The surface that this binder covered has an oily middle and a positively charged rim. Phenylalanines from two helices lie beside a leucine and a proline, with lysines and arginines around them. The target is an N-acetyltransferase domain-containing protein from Chlamydiota, and the design was a three-helix minibinder of 82 residues.

Target sequence: MNLETDFDIRYSTMDDFRYLKEWFTDERAVDDYPFSEKEKEEALKNWIGFSKFKASLTGLLGDAPVAIGTLFLMPYRKVAHHCSFYLMVDPKYRRQGIGTMMVKNLINLAKTRFRLEAVHVEVFEPSGLIPILKKLHFVEIIRQQNFVKVHGESRARLVWEVRT

Starting binder: MIKYSKKELEEEIKEFEEVMEEDVEEAKKIVPDKEKVEEVAKEIKALLDEYIKEDPNDLPRNLVILHQLFFFKLKELIKSKQ

Predicted complex (target, then binder):
Amino acid sequence: MNLETDFDIRYSTMDDFRYLKEWFTDERAVDDYPFSEKEKEEALKNWIGFSKFKASLTGLLGDAPVAIGTLFLMPYRKVAHHCSFYLMVDPKYRRQGIGTMMVKNLINLAKTRFRLEAVHVEVFEPSGLIPILKKLHFVEIIRQQNFVKVHGESRARLVWEVRT
Amino acid sequence: MIKYSKKELEEEIKEFEEVMEEDVEEAKKIVPDKEKVEEVAKEIKALLDEYIKEDPNDLPRNLVILHQLFFFKLKELIKSKQ
């Protein structure tokens, strides 16, 4: 599969909620997010809701949706020059460079459409997102040990940031 | 994506107004005082006009802010019944 010729990007729509639901059917999918299985339905609705403002991107291989990445913009104008994001890659398509392409496009969206100056992301260590963040020159700015409990074990919360 | 034409700005505003109309219809199903829902929507529209005059190039992020403010005010209307 050739990412440079077969990978494409479109703005997400509310209908893309169905892909998020599908990709989160794996019991372990919520482990990398702050919401639990019980809270999942509402969290995913809030996530895809940003598609109404062209703040969400859907990655495609051919015609198949394989990833959704969404900017979460700040609610106050004094801090509106930065945002965070969520990213979900279809578990079947992981470790093929899709995550990297999605984060690149999210950074570009933040810079060009929303005129933002910084993008940050929360991760719970260990995370497959961290190698991508390093590759794309994010810097770890916050580390909180023993922040989240996943299956009885504590994990650190990290915040990584890139200036656009 | 760098610079907005007049037509692109008008399309962004139209899309926002369509989202707002849908959200007003949903809010009226929940909030007993439908007139107050309309009052909030008018307040958001007045702010939209104000923000366009300030800097139309910031419209995409200001639309997100206005929508979040709209939802905050709607939640206050729902809570005031309790």

The binder's third helix lay across the oily patch, while acidic side chains reached for the target's Lys54, Arg77, Arg113 and Arg115. Every structure and change in binding here was predicted, not measured. Each mutant was compared with its parent, the best design up to that point. Residues belong to the binder unless assigned to the target.

## Mutant 1

In this binder, Pro60→Tyr, Ile65→Leu and Gln68→Glu sharply reduced predicted binding. All sat on helix 3, where Pro60 had touched the target's Arg113 and Phe114, and the other two its Pro75. No reliable complex emerged, so no single mutation could be blamed.

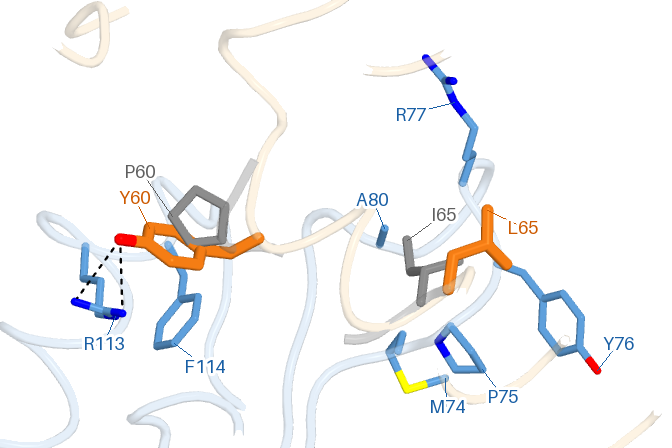
Ile65→Leu and Pro60→Tyr, with old side chains gray, new ones orange, and target residues, including Pro75, Arg77, Arg113 and Phe114, blue. In every panel, a dashed line is a polar contact in that particular model; only those that persist from model to model count as bonds in the text.

## Mutant 2

Consider Tyr4→His, Asp58→Gly and Ile65→Asp, which made computed binding far worse. Tyr4 had hydrogen-bonded to the target's Arg113, and Asp58 had paired with its Arg115. The mutant could not be placed with confidence, but a charge against the target's Pro75, where Ile65 had rested, may have been costly.

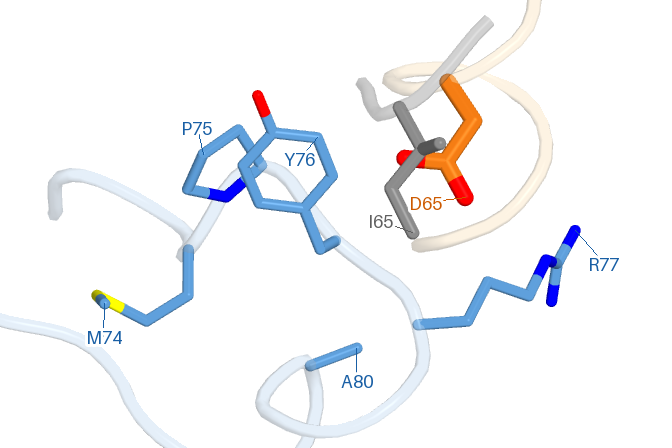
Ile65→Asp beside the target's Pro75, Tyr76 and Arg77.

## Mutant 3

The binder carrying Tyr51→Lys and Val64→Met fell far short of the parent in predicted binding. Its position on the target was uncertain. Perhaps lysine on helix 2 repelled the target's Arg77, or methionine was too long for valine's place against its Phe50, Phe53 and Leu73.

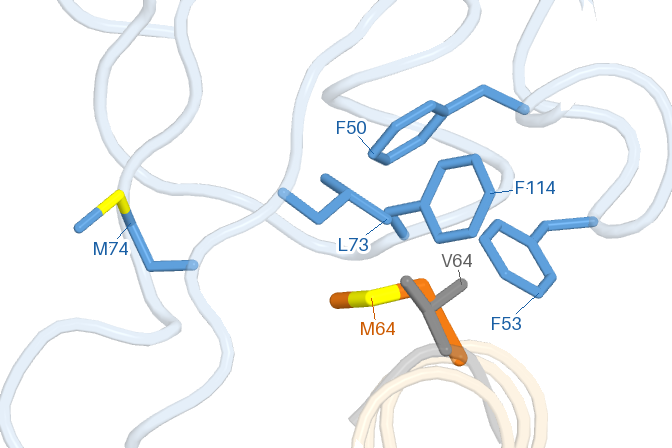
Val64→Met among the target's Phe50, Phe53, Leu73 and Phe114.

## Mutant 4

Here, Glu54→Met and His67→Gly boosted predicted binding. In the loop before helix 3, methionine lay against the target's Arg77, replacing a salt bridge, while glycine gave up most of the contact with its Phe53. Arg61 and Val64 gained contacts with the target's Phe114, and Ile65 with its Ala80, suggesting a better-seated helix. This became the parent.

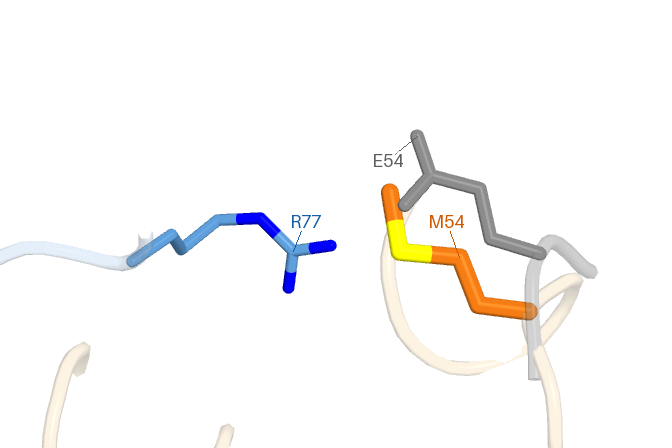
Glu54→Met beside the target's Arg77.

## Mutant 5

Take Phe16→Leu and Asp55→Tyr, which worsened modelled binding. On helix 1, the smaller leucine scarcely reached the target's Phe53. Tyrosine traded a salt bridge with the target's Arg115 for contact with its Arg77, which Met54 no longer touched. Any of these losses could have mattered.

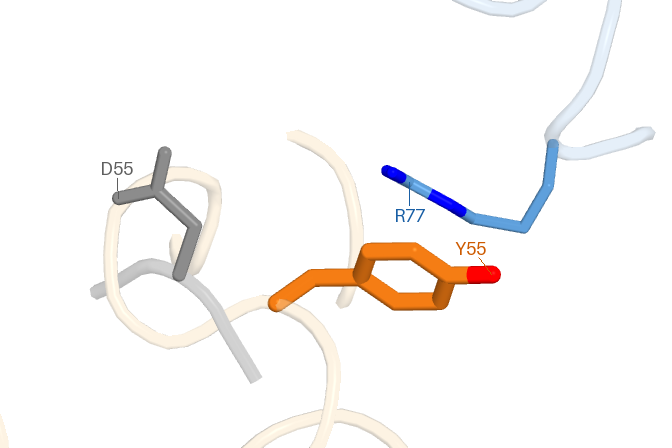
Asp55→Tyr near the target's Arg77, with the old binder laid onto the new pose.

## Mutant 6

With Lys3→Tyr, Glu12→Phe and Arg61→Glu, the binder was predicted to underperform the parent badly. No trustworthy arrangement was found. Glu12 had paired with the target's Arg113, and Arg61 had hydrogen-bonded to its backbone at Phe114 and Arg115. Glutamate cannot donate such bonds, which plausibly contributed.

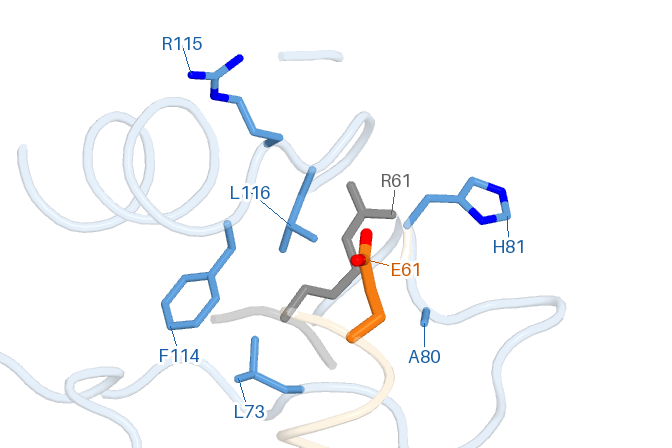
Arg61→Glu among the target's Leu73, Ala80, His81, Phe114 and Arg115.

## Mutant 7

In this binder, Phe71→Tyr and Lys75→Met left predicted binding about the same. Late in helix 3, the new hydroxyl bonded to the target's Asn46, while a salt bridge to its Glu42 disappeared. The two may have cancelled, or neither mattered much. The parent stayed.

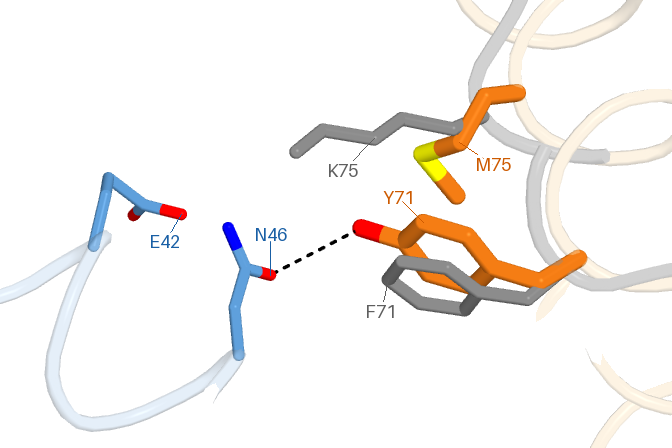
Phe71→Tyr and Lys75→Met with the target's Glu42 and Asn46.

## Mutant 8

Consider Asp58→Gly with Ile65→Val, which weakened computed binding. Valine still rested on the target's Pro75 and Arg77, exchanging its Ala80 for its Tyr76. Glycine lost the salt bridge to the target's Arg115 and tends to loosen helices, making it the likelier cause, though it was not tested alone.

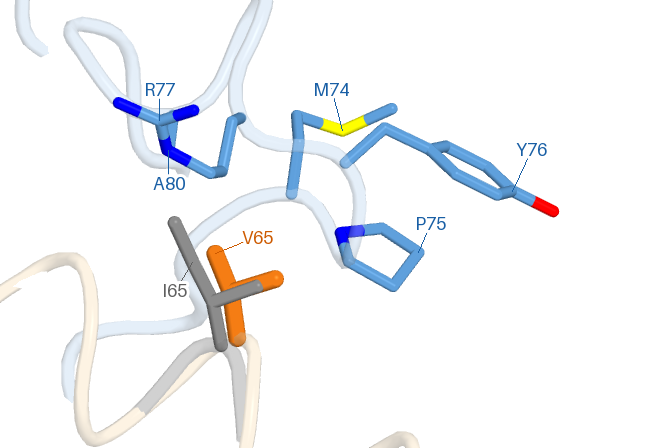
Ile65→Val against the target's Pro75, Tyr76, Arg77 and Ala80.

## Mutant 9

The binder carrying Tyr51→Thr and Arg61→Gln trailed the parent in predicted binding. Threonine did not reach the target's Arg77. Glutamine kept one of two backbone hydrogen bonds and touched the target's Leu116, but left its Leu73, Ala80 and His81. Both replacements may have been too short.

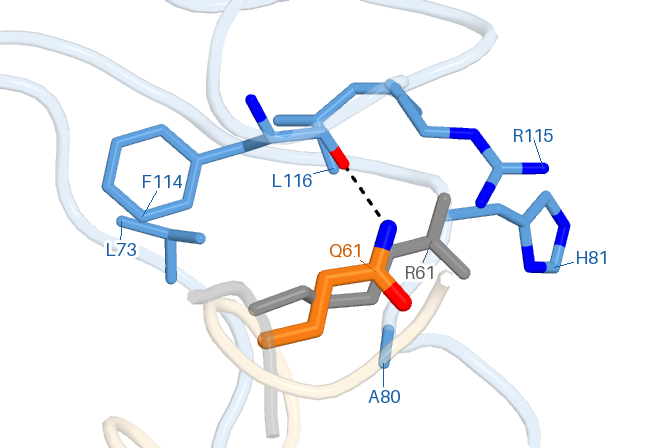
Arg61→Gln with the target's Leu73, Ala80, His81, Phe114 and Leu116.

## Mutant 10

Here, Lys3→Pro and Asp23→Glu strengthened predicted binding. Lys3 had made no lasting contact, but now the backbones of Ile2 and Pro3 bonded to the target's Arg115, perhaps because proline stiffened the tail. On helix 1, the longer glutamate kept a salt bridge to the target's Lys52 and added packing against it. Both mutations were carried forward.

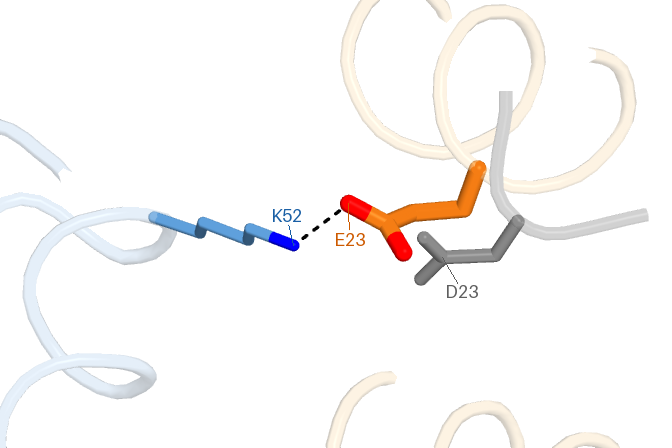
Asp23→Glu beside the target's Lys52.

## Mutant 11

Now take Glu12→Trp, Glu15→Gln and Val64→Tyr, which greatly worsened modelled binding. Tyrosine touched more of the target than valine had, even bonding to its backbone at Leu71 and Leu73. But helix 1 lost its salt bridges to the target's Arg113 and Lys54. Those losses, or crowding by the ring, apparently outweighed the extra contact.

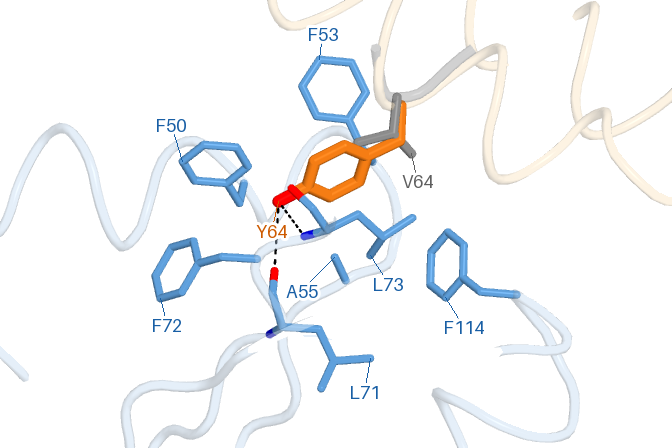
Val64→Tyr among the target's Phe50, Leu71, Phe72, Leu73 and Phe114.

## Mutant 12

With Glu12→Asp, Arg61→Ile and Phe71→Leu, the binder fell far behind the parent in computed binding. Aspartate preserved the salt bridge to the target's Arg113, and leucine still touched its Phe53, though not its Lys52. Isoleucine met the target's Leu73 and Ala80 but lost its His81 and Leu116, again hinting that arginine's reach mattered.

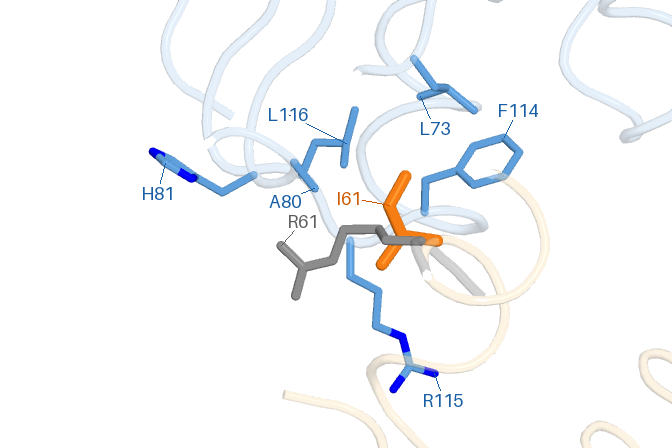
Arg61→Ile with the target's Leu73, Ala80, His81 and Leu116.

## Mutant 13

In this binder, Asn62→Asp and Phe72→Met made no clear difference to predicted binding. Aspartate on helix 3 added a salt bridge to the target's Arg77, while position 72 stayed out of contact. Exposed charge pairs often gain little over contact with water, which may explain this. Neither mutation was kept.

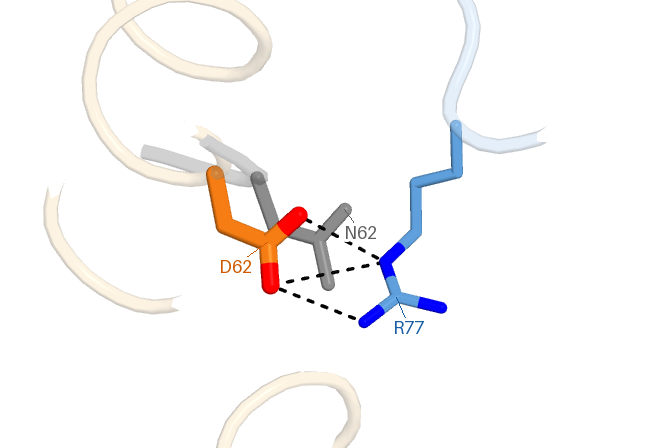
Asn62→Asp beside the target's Arg77.

## Mutant 14

Consider Pro3→Arg and Glu12→Leu, which lowered expected binding. Position 3 lost its backbone bond to the target's Arg115, and leucine could not pair with its Arg113. Mutant 13 had lost the same backbone bond without evident cost, so suspicion fell on the missing salt bridge or the added positive charge.

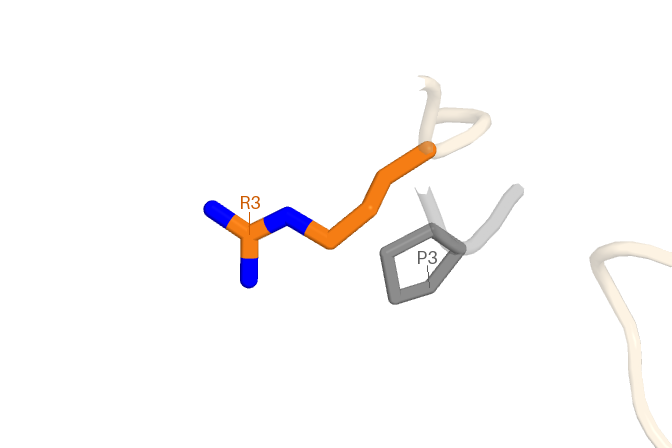
Pro3→Arg, with no target residue near enough to be drawn.

## Mutant 15

The binder carrying Ile2→Asp, Glu15→Trp and Glu23→Trp was predicted to underperform the parent. Position 2 kept its backbone bond to the target's Arg115. The tryptophans lay along the target's Lys52, Phe53 and Lys54, but the salt bridges to both lysines vanished, and Phe71 lost its hold there. This edge seemed to prefer acids to bulk.

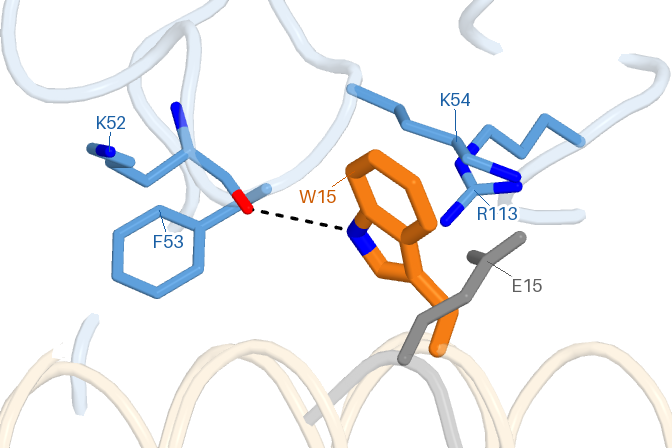
Glu15→Trp near the target's Lys52, Phe53, Lys54 and Arg113.

## Mutant 16

Here, Gly67→Asn and Phe71→Gln cut predicted binding steeply. Asparagine made more contact with the target's Phe53, but glutamine abandoned the ring's place against its Lys52 and Phe53. The binder's tail also loosened its grip on the target's Arg115. Two polar amides probably suited this aromatic surface poorly.

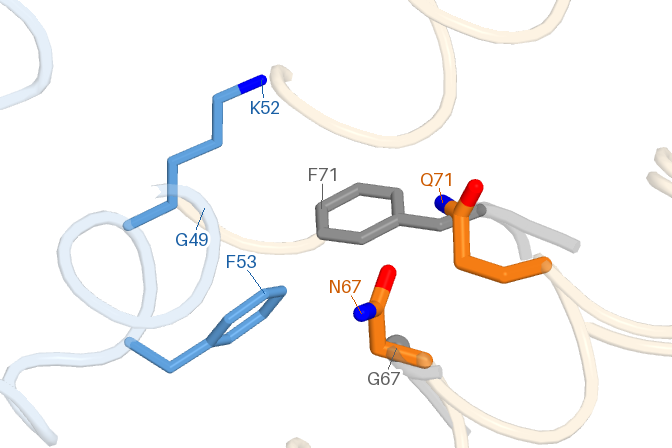
Phe71→Gln and Gly67→Asn facing the target's Gly49, Lys52 and Phe53.

## Mutant 17

Take Ile2→Lys, Tyr4→Leu and Ile65→Val, which improved computed binding. Positions 2 and 4 let go of the target, while valine covered its Pro75, Tyr76 and Arg77 as isoleucine had. Asn57 and Asp58 regained the target's Arg115, and Tyr51 its Arg77. Those contacts had also returned in mutant 16, so they do not explain the gain by themselves. This became the parent.

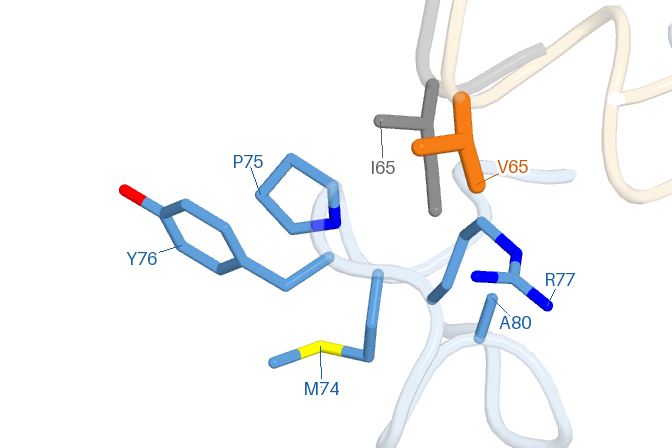
Ile65→Val against the target's Pro75, Tyr76 and Arg77.

## Mutant 18

With Pro60→Asn and Gln68→Leu, the binder lagged behind the parent in predicted binding. Asparagine retained proline's contacts with the target's Arg113 and Phe114. Leucine still touched the target's Phe50 and Pro75 but could not hydrogen-bond to its Leu73 backbone. That bond, or proline's rigidity, may have been missed.

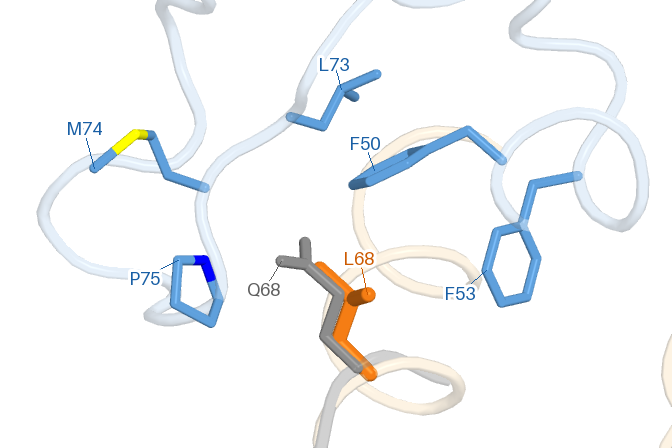
Gln68→Leu beside the target's Phe50, Leu73 and Pro75.

## The best design

Mutant 17 was the best overall, with far better predicted binding than the start. It carried Ile2→Lys, Lys3→Pro, Tyr4→Leu, Asp23→Glu, Glu54→Met, Ile65→Val and His67→Gly.

Final binder: MKPLSKKELEEEIKEFEEVMEEEVEEAKKIVPDKEKVEEVAKEIKALLDEYIKMDPNDLPRNLVVLGQLFFFKLKELIKSKQ

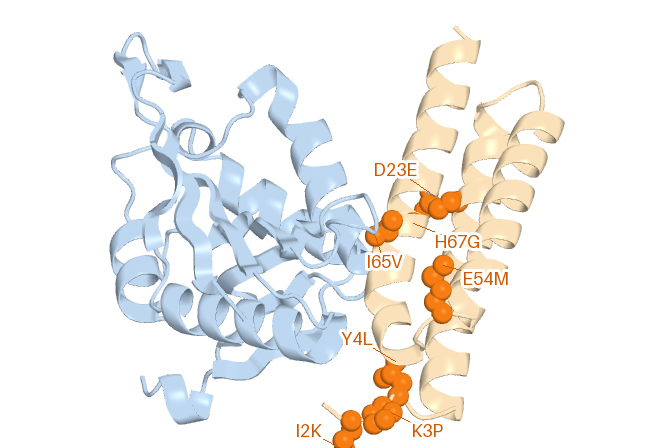
The whole final complex, with the target pale blue, the binder pale orange, and side chains that differ from the start as orange spheres.

So what does this target want? Mutations always came in groups, so each preference is an inference. The predictions favored an interface carried by helix 3, with compact hydrophobic side chains at its centre: Val64 among the target's phenylalanines and Val65 on its Pro75 loop. Pro60, tiny Gly67 and aromatic Phe71 flanked them, while long, polar Arg61 and Gln68 combined packing with hydrogen bonds to the target's backbone.

At the rim, the predictions favored acids: Glu12 for the target's Arg113, Glu15 for its Lys54, Glu23 for its Lys52, and Asp55 and Asp58 for its Arg115. The target's Arg77 was well served by packing from Tyr51 and Met54. The changes to avoid, by these predictions, were shortening Arg61, enlarging Val64, putting charge on the oily middle, and trading the acids that face the target's Lys52, Lys54, Arg113 and Arg115 for hydrophobic bulk.